# Fitting a nanobody to a winged helix-turn-helix domain

The target is a winged helix-turn-helix domain-containing protein from Pseudomonadota, and the sequence shown may be one domain of it. Folds of this family are best known for binding DNA. The binder is a nanobody, a single antibody domain that meets its target mainly through three loops, CDR1, CDR2 and CDR3.

Target sequence: MRKVTIKAESLRAAGERFKRTWKTGQAEGEFITFENGDLMLQTLTRKRWELINTLMNRGAMGVRELARSVNRDPKNVHTDIAALKEIGLVTDIEGRVTVPYDEIDYIVARPKRTAVNA

Starting nanobody: EVQLVESGGGLVQPGGSLRLSCTASGMDENVLFRGWYRQAPGNQRELAATIEVDGTPDYADSVKGRFTISRDKNTVYLQMNSLKPEDTAVYYCHLFGQVSYLIFKDYWGQGTQVTVSS

In silico complex, binder last:
């Protein structure tokens, strides 16, 4: 089972998480960290979540097949998939896209005043 | 897609030295934190050394004075001197980097075995 945690967390807080020298028992996981919650919502839209859910339920497929599955314009699905690939939620193997995680935890941390022009 | 490739592990006698390296591919110049973790049989993964974006290193007490972390562009190194049997573990490269504007992800290498034995 492979899990990713998606959270809003400042760069400083994320750095502190990795610098802690916890003894045995500290779990080191995979994280996708957004500087703030507004950026999380702007990036992980309802339509993009639909793509993620479809891939997790049905497995790897081509983008045109995915677009048919969600009844959307292939150009727009390509754009959404490119964004999801950029942040590591989707991977492309020989023309088929998939979500490489069995579980996604979605967490919002307290925002900080470091958000830039979002 | 980002991949971490570790190398430099092996078998060495007590008092010996090894130099680990970890190269990130598929990630530009946006790597923010790098670290080496280790996991001995029967134990949980623990931090050995980190290096911040400004070059500031930090070390677990058990390796201070013997290990030196450094980096050059997209490669991080761990120089391990005066090795002890207690240093026997799988060593994992870890990085935390920007995958998009204000969006960050951490990645783990597959691990390289270090064995210190007479």
């Amino acid at each position: 089972m492979r899990k990713v945690t998606i959270k809003a967390e400042s760069l400083r807080a994320a750095g502190e998480r990795f610098k802690r020298t916890w003894k045995t028992g500290q779990a080191e996981g995979e994280f996708i960290t957004f500087e703030n919650g507004d950026l999380m919502l702007q990036t992980l839209t309802r339509k993009r979540w639909e793509l993620i859910n479809t891939l997790m339920n049905r497995g790897a497929m081509g983008v045109r097949e995915l677009a048919r599955s969600v009844n959307r314009d292939p150009k727009n699905v390509h754009t959404d998939i490119a964004a999801l690939k950029e942040i590591g939620l989707v991977t492309d193997i020989e023309g088929r896209v998939t979500v490489p995680y069995d579980e996604i935890d979605y967490i919002v941390a307290r925002p900080k005043r470091t958000a830039v022009n979002a | 897609e980002v991949q971490l490739v570790e190398s430099g592990g092996g078998l060495v006698q007590p008092g010996g030295s090894l130099r680990l390296s970890c190269t990130a591919s598929g990630m530009d110049e946006n790597v923010l934190f790098r670290g080496w973790y280790r996991q001995a049989p029967g134990n949980q993964r623990e931090l050995a050394a980190t290096i911040e974006v400004d070059g500031t290193p930090d070390y677990a007490d058990s390796v201070k004075g013997r290990f030196t972390i450094s980096r050059d562009k997209n490669t991080v190194y761990l120089q391990m001197n005066s090795l002890k049997p207690e240093d026997t573990a799988v060593y994992y490269c870890h990085l935390f980097g920007q995958v998009s504007y204000l969006i960050f992800k951490d990645y783990w290498g597959q691990g390289t075995q270090v064995t210190v034995s007479s």

Numbers count along each chain as shown, not by an antibody numbering scheme. The structures here are computed, and so is every verdict on whether an edit helps or hurts binding; none has been checked by experiment.

## The site on the target

The nanobody sits over a mostly greasy groove. One wall is a target helix carrying L11, A14, G15 and F18, with the positively charged K19 just beyond. Beside it runs a target strand, E30 to F34, followed by E35 in a loop. I87, at the end of another helix, and L39 add more greasy surface, while E86 and R2 bring charge to the edges.

CDR3 does most of the work in the starting design. Its backbone pairs with the target's F31, T33 and E35 through binder residues D106, F104 and L102. Between these, F96 lies against L11, A14 and F18, and I103 reaches F34, L39 and I87. Each round below makes several edits to the running best, so an outcome belongs to the whole set.

## CDR3 along the target strand

Round 1 makes three edits: L to K at position 32 in CDR1, and F to S at 104 and D to V at 106 in CDR3. The set comes out behind in the prediction, and the starting design remains the running best. Before the edits, L32 and F104 both touch the target's L11, while D106 bonds to F31 through both its backbone and its side chain. The variant has no reliably modelled pose, so its new contacts are unknown. A likely factor is that lysine and serine are poor replacements for greasy side chains beside a leucine.

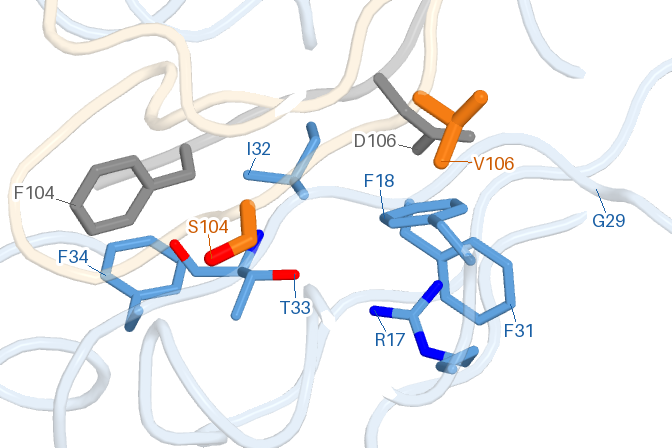
F to S at 104 and D to V at 106, with the variant laid onto the earlier design's pose, near the target's F18, F31 and T33; the old side chains are gray, the new ones orange and the target's residues blue. The close-ups each come from a single predicted structure, whose polar contacts are dashed; the text counts only contacts that most of the models share.

Round 2 pairs Y to E at position 101 with D to G at 106, both in CDR3. Computed binding goes down, and the running best is unchanged. Y101 of the binder has only a marginal contact with the target's L39, whereas D106 lies against F18 and F31 and its side chain bonds to the F31 backbone. No dependable placement emerges for the variant. Glycine has no side chain with which to make that last bond, which probably contributes.

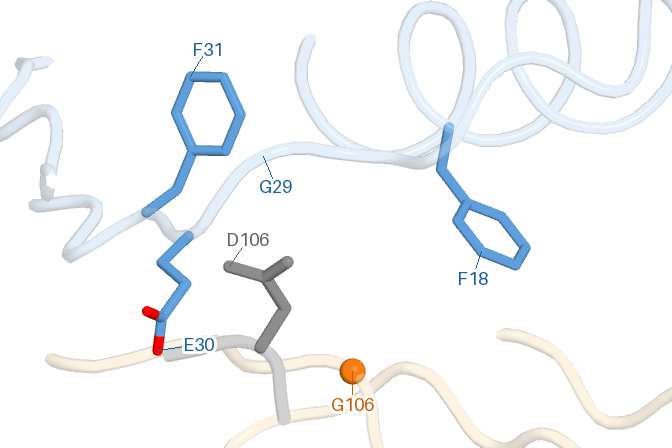
D to G at 106, near the target's F18, E30 and F31.

Round 3 edits three CDR3 positions: V to N at 99, L to Y at 102 and I to F at 103. This set also comes out behind, so the starting design stays in place. V99 touches the target's I87, L102 lies along E35 and pairs with its backbone, and I103 fills the space between F34, L39 and I87. The variant's pose is too uncertain to read. One plausible cost is the polar asparagine, which suits greasy I87 less well than valine does.

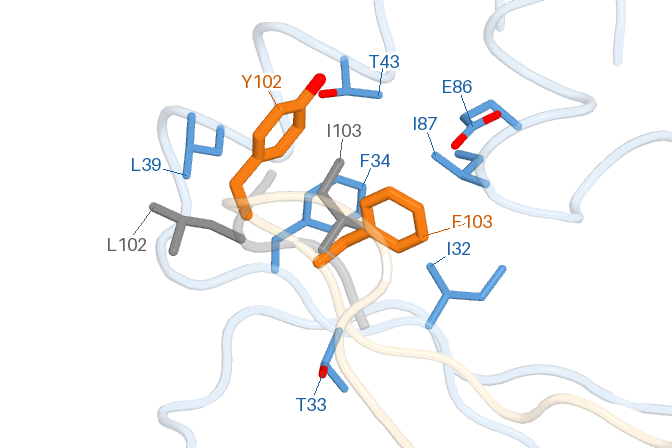
L to Y at 102 and I to F at 103, near the target's F34, E35's neighbor T33, L39 and I87.

Round 4 combines F to S at position 96 with V to W at 99. Computed binding goes down again, and nothing is carried forward. F96 sits on the helix wall, against the target's L11, A14 and F18, and V99 is at I87. The new interface cannot be modelled with confidence. Serine is small and polar, so it probably leaves much of the greasy helix surface uncovered; the effect of tryptophan at 99 can't be separated from this.

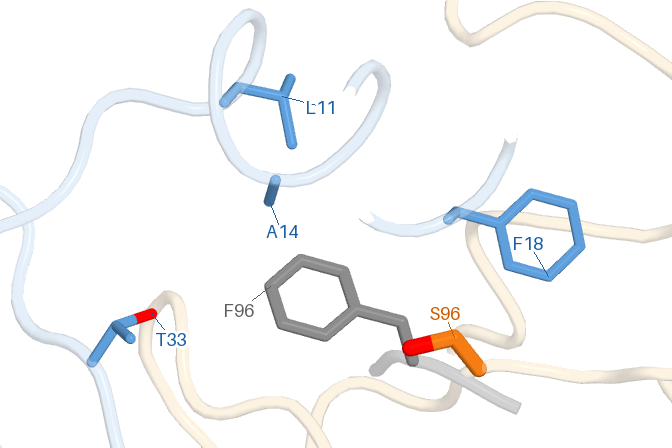
F to S at 96, near the target's L11, A14 and F18.

## From CDR2 to the helix wall

Round 5 brings D to N at position 58 in CDR2 and F to Y at 104 in CDR3. The pair comes out far ahead in the prediction and becomes the running best. D58 has no steady contact with the target, while N58 reaches W22. Y104 keeps its place beside L11 and its backbone bond to T33, and now touches the T33 side of the groove more fully. Tyrosine joins a greasy ring to a polar hydroxyl, a reasonable match for this mixed spot, though the two edits can't be credited separately.

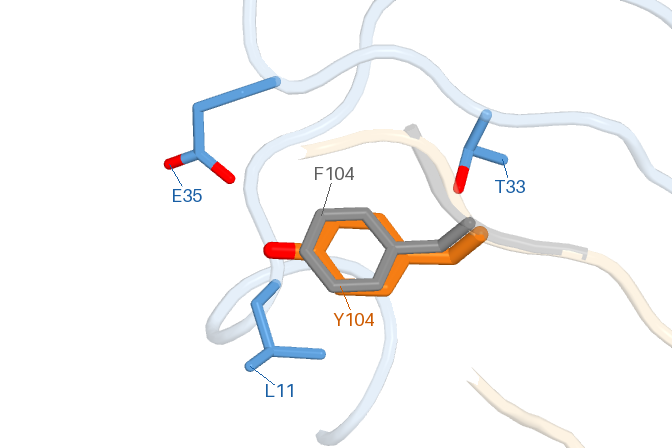
F to Y at 104, near the target's L11, T33 and E35.

Round 6 makes three edits: F to A at position 33 in CDR1, and F to W at 96 and K to L at 105 in CDR3. The set comes out ahead, and all three are carried forward. F33 has little more than a glancing contact with the target's G15; A33 instead sits against F18 and W22. W96 still covers L11 and F18 and now reaches A14 and G15 as well. K105 gives up its salt bridge with E30, but also its closeness to the like-charged R2, and L105 rests on I32. Elsewhere, E1 of the binder gains a salt bridge with K85 and E52 gains contact with W22, while N58 loses its contact there. The broader tryptophan ring probably helps cover the helix.

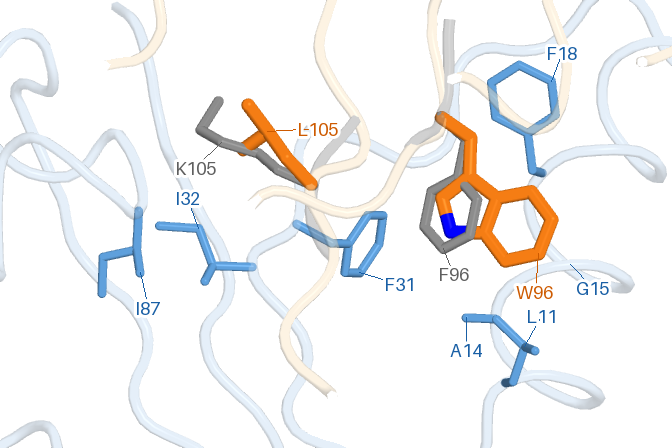
F to W at 96 and K to L at 105, near the target's L11, A14, G15, F18 and I32.

Round 7 edits three neighbors in CDR3: Y to L at 104, L to Y at 105 and Y to I at 107. Computed binding goes down sharply, and the running best stands. L104 keeps the backbone bond to T33 but shifts its side-chain contact from L11 to A14. Y105 leaves I32 for I87 and G88, and its side chain bonds to the backbone of E86, I87 and G88. I107 loses Y107's hydrogen bond to R2. New bonds at 105 evidently don't rescue the set; a likely cost is that isoleucine cannot replace the polar contact at R2.

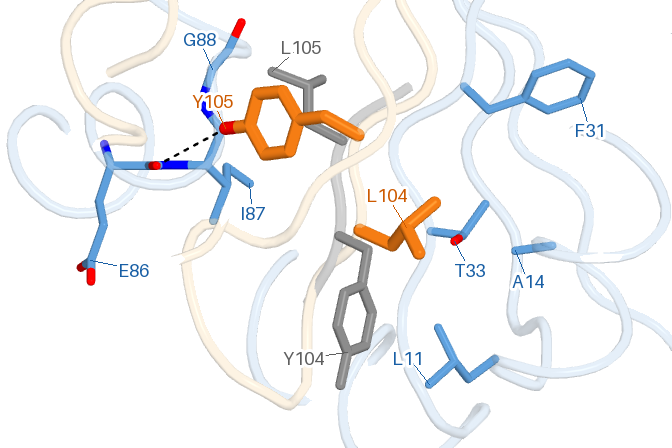
Y to L at 104 and L to Y at 105, near the target's L11, A14, T33, I87 and G88.

Round 8 brings A to F at position 33, H to K at 94 and W to I at 96. The set comes out far behind, so none of it is kept. F33 touches L11, G15 and F18, but loses A33's contact with W22. I96 holds on to A14 and F18 while giving up L11 and G15. H94 lies against F18 and T21; K94 keeps only F18 and comes near the target's R17. The whole pose also shifts, which blurs any single cause, but two positive charges close together should be unfavorable.

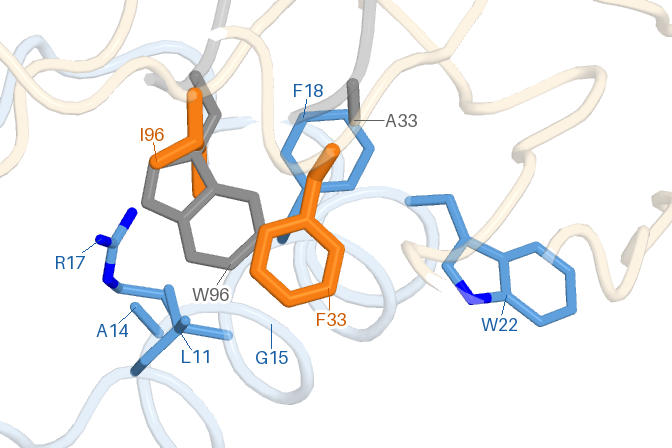
A to F at 33 and W to I at 96, near the target's L11, G15, F18 and W22.

## The CDR3 tip and its two flanks

Round 9 edits V to N at position 99, L to Y at 105 and D to S at 106. Computed binding falls a long way, and the running best holds. In that design V99 meets I87, L105 rests on I32, and D106 touches F31 and pairs with its backbone. The variant gives no trustworthy pose, so whether any of these contacts survives is unknown. As before, polar asparagine is a doubtful partner for greasy I87.

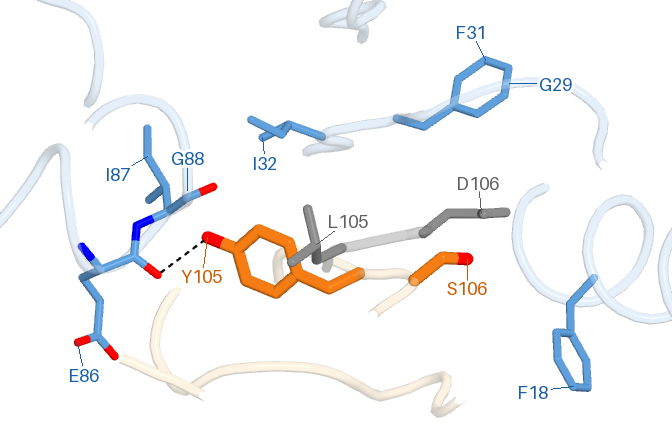
L to Y at 105 and D to S at 106, near the target's F31, I32, I87 and G88.

Round 10 combines W to Y at position 96, V to R at 99 and I to T at 103. It comes out far behind in the prediction, and no edit is carried forward. Y96 gains a hydrogen bond to T33 but no longer touches L11 or G15. R99 stays near I87, and its side chain bonds to the backbone of K85 and E86. T103 loses L39 while still touching F34 and I87. The pose shifts here too, and E52 loses its salt bridge with K19. Tyrosine's smaller ring probably covers less of the helix than tryptophan's.

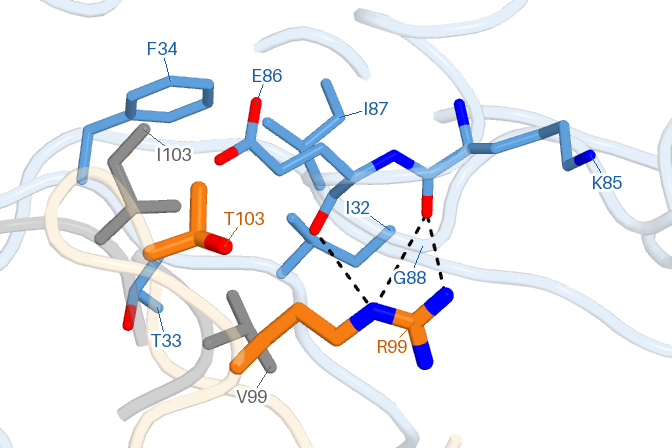
V to R at 99 and I to T at 103, near the target's F34, K85, E86 and I87.

Round 11 edits S to H at position 100, L to S at 102 and Y to R at 104. The set comes out behind, leaving the running best as it was. H100 keeps the hydrogen bond to E86 but not the close contact around it. S102 keeps the backbone bond to E35 without the side-chain contact. R104 retains both L11 and the backbone bond to T33, and even adds a salt bridge with E35. Meanwhile V99 loses I87, I103 loses L39, and E1 loses its salt bridge with K85. The contacts point to several small losses, with no clear leading cause.

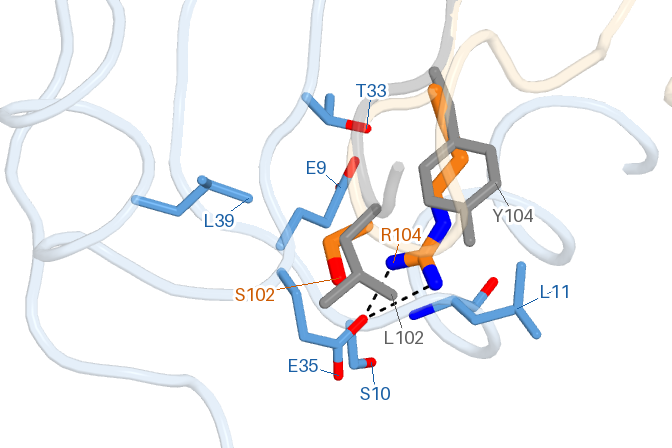
L to S at 102 and Y to R at 104, near the target's L11, T33, E35 and L39.

Round 12 pairs T to S at position 50 in CDR2 with Y to V at 104. Computed binding drops heavily, and the running best remains. S50 still touches W22, just as T50 does. V104 keeps the backbone bond to T33, but its side chain meets A14 instead of L11. The A33 contact with W22 and the E1 salt bridge with K85 are lost as well. Valine is much smaller than tyrosine and has no ring, so it probably fills this spot poorly.

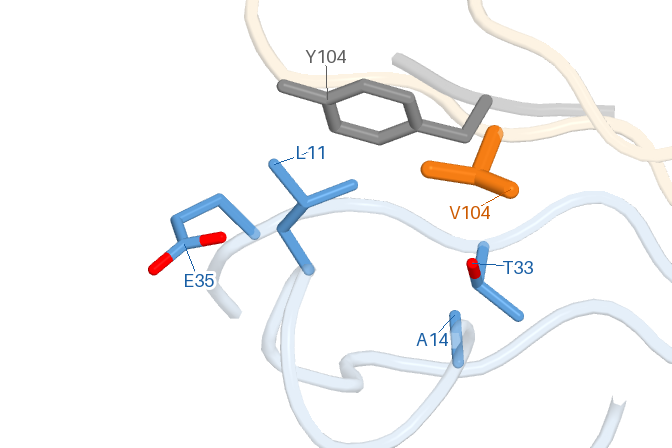
Y to V at 104, near the target's L11, A14 and T33.

Round 13 brings S to R at position 100, L to G at 102 and Y to N at 107. The set comes out ahead, and all three edits join the running best. R100 replaces a hydrogen bond to E86 with a salt bridge. G102 drops its side-chain contact with E35 but keeps the backbone bond. N107 trades Y107's contacts with R2 for hydrogen bonds to the target's E30 and Y101. The E1 salt bridge with K85 goes missing in the process. Placing a positive arginine against a negative glutamate is a natural candidate for part of the gain.

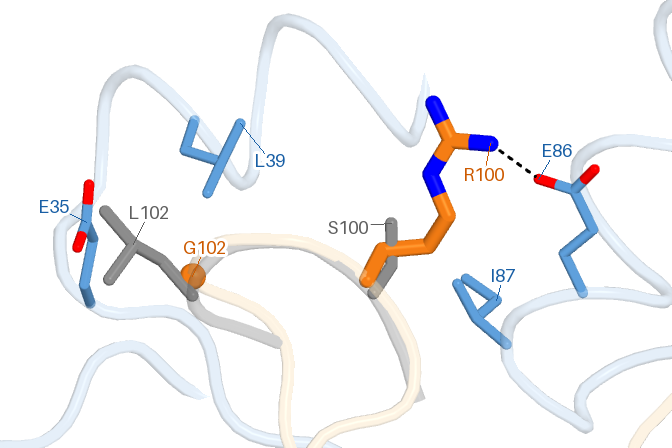
S to R at 100 and L to G at 102, near the target's E35, E86 and I87.

## Position 104 and its neighbors

Round 14 edits Y to H at position 101, G to A at 102 and Y to Q at 104. The prediction puts this set far behind, and the running best is untouched. Y101 of the binder is only lightly in contact with E35 and L39, G102 holds the backbone bond to E35, and Y104 lies on L11 while pairing with T33. The variant's pose cannot be trusted. Glutamine is polar and lacks a ring, so it is probably a weak stand-in for tyrosine against L11.

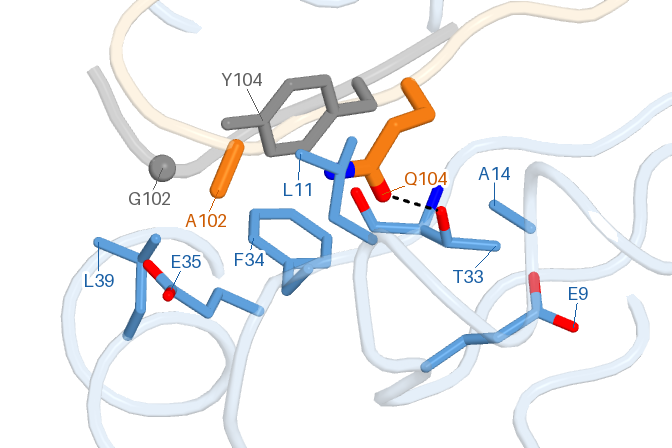
G to A at 102 and Y to Q at 104, near the target's L11, T33 and E35.

Round 15 makes three greasy edits: A to I at position 33, V to L at 99 and Y to M at 104. Computed binding goes down, and the edits are dropped. Yet the contacts look nearly unchanged: I33 is still on F18, L99 on I87, and M104 on L11 with its backbone bond to T33. The one listed loss is E52's contact with W22. The contacts alone don't explain the result.

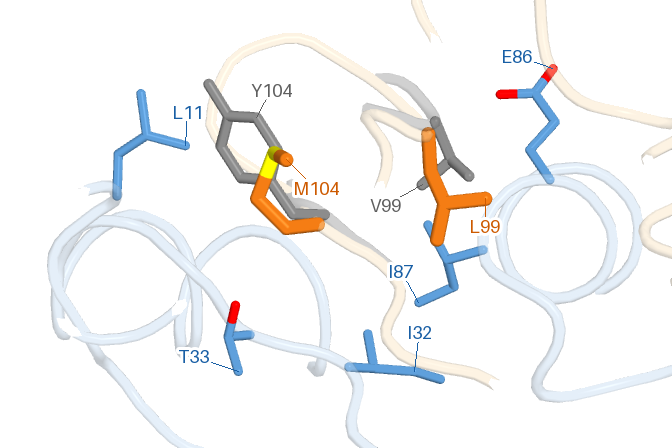
V to L at 99 and Y to M at 104, near the target's L11, T33 and I87.

Round 16 pairs V to I at position 99 with I to S at 103. This one comes out level with the running best, which is therefore kept. I99 sits on I87 as V99 does. S103 holds F34 but gives up L39 and I87, while Y104 gains contact and a hydrogen bond with E35. That gain may offset the smaller side chain at 103, though the pair can't show it directly.

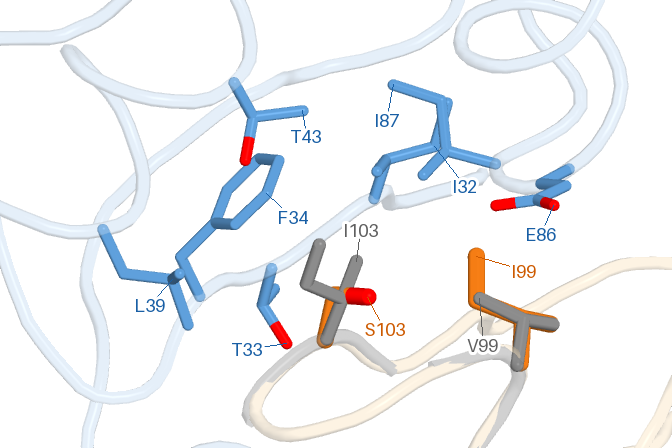
V to I at 99 and I to S at 103, near the target's F34, L39 and I87.

Round 17 edits A to S at position 33 and Y to F at 104. The pair comes out behind, so the running best is kept. S33 still meets F18. F104 keeps L11 and the backbone bond to T33, and even touches E35. The framework residue Y37 gains a hydrogen bond to the W22 backbone, but E52 loses its salt bridge with K19. Phenylalanine differs from tyrosine only by the missing hydroxyl, so losing that polar group may matter; the serine and the lost salt bridge leave this open.

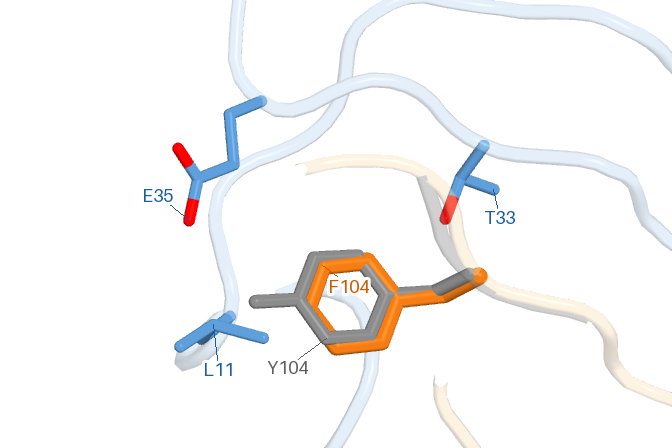
Y to F at 104, near the target's L11, T33 and E35.

Round 18 brings T to V at position 50, Y to G at 104 and N to K at 107. Computed binding goes down, and the running best stays. V50 remains against W22. G104 keeps only the backbone bond to T33, with nothing left to cover L11, although Q98 moves into contact there. K107 loses the hydrogen bonds to E30 and the target's Y101 and lies near R2. That puts like charges together, a probable penalty on top of the missing ring.

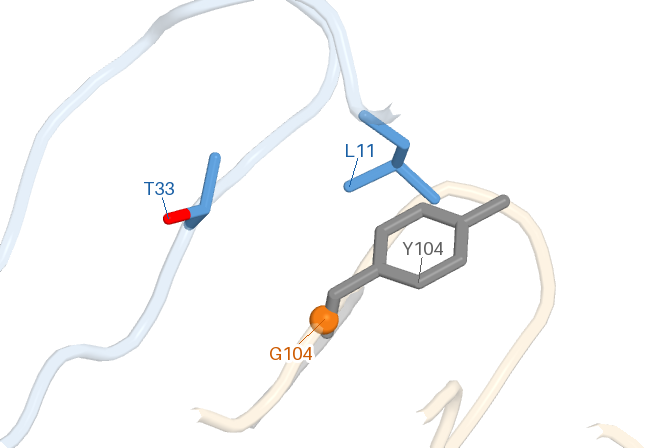
Y to G at 104, near the target's L11 and T33.

Round 19 pairs Y to L at position 104 with N to D at 107. It comes out far behind, and the running best is again unchanged. Y104 and N107 hold L11, T33, E30 and the target's Y101 before the edits; afterwards no pose is firm enough to say what remains. Aspartate would bring a negative charge to a place where asparagine bonds to the negative E30, a likely source of repulsion.

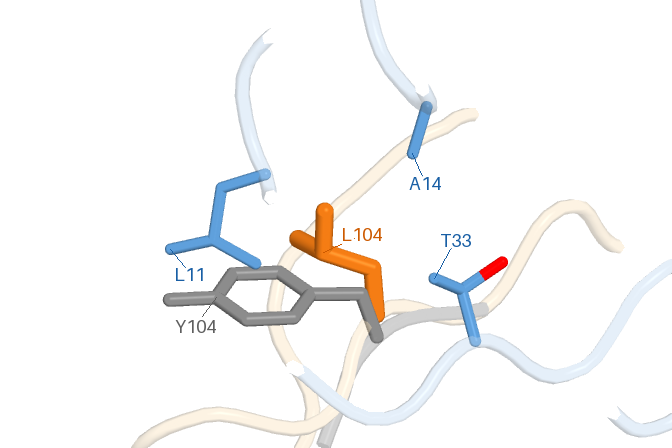
Y to L at 104, near the target's L11, A14 and T33.

The overall best is thus the design from round 13, which is predicted to bind far better than the starting nanobody.

Best design: EVQLVESGGGLVQPGGSLRLSCTASGMDENVLARGWYRQAPGNQRELAATIEVDGTPNYADSVKGRFTISRDKNTVYLQMNSLKPEDTAVYYCHLWGQVRYGIYLDNWGQGTQVTVSS

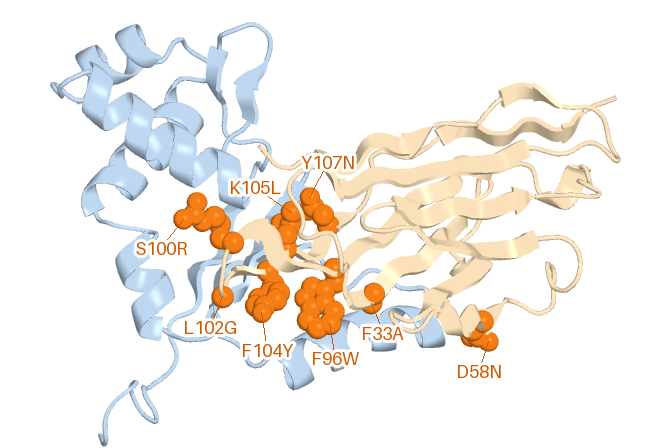
The whole final complex, with the target in pale blue, the binder in pale orange, and the side chains that differ from the start as orange spheres.

## What this target wants from a binder

The predictions favor a CDR3 that pairs with the target strand and covers the greasy groove beside it. Since every round changes more than one residue, these lessons describe patterns, not the measured worth of single edits.

Position 104 gives the most consistent pattern. Tyrosine is favored there, over L11 and beside T33. Sets replacing it with leucine, valine, methionine, glutamine, arginine, glycine or phenylalanine all come out behind. Many of them keep the backbone bond to T33, so that bond alone does not seem to be enough.

Position 96 favors a broad aromatic side chain across L11, A14, G15 and F18. Tryptophan is in the best design, while sets with serine, isoleucine or tyrosine fall behind. Nearby, a small alanine at 33 is favored, and histidine at 94 looks safer than lysine, which approaches R17.

Facing I87, position 99 appears to want a modest greasy side chain: valine is kept, isoleucine holds level in its pair, and sets with asparagine, arginine, tryptophan or leucine lose ground. Isoleucine at 103 reaches F34, L39 and I87, but the level result with serine warns against calling it essential.

At the charged edges, arginine at 100 suits E86, and asparagine at 107 suits E30 and Y101 of the target. Lysine or aspartate at 107 is best avoided. Leucine at 105 rests on I32 in the best design, and both sets with tyrosine there do poorly. Glycine at 102 is acceptable because the backbone makes the bond to E35, and aspartate at 106 is worth keeping beside F31, since no set that replaces it gains.

In CDR2, E52 offers a salt bridge to K19, and threonine at 50 touches W22. Serine and valine touch it too, yet their sets fall behind alongside changes at 104, so their own effect stays unclear. Overall, the predictions favor broad aromatic cover on the helix, opposite charges at the rim and an undisturbed backbone pairing along the strand.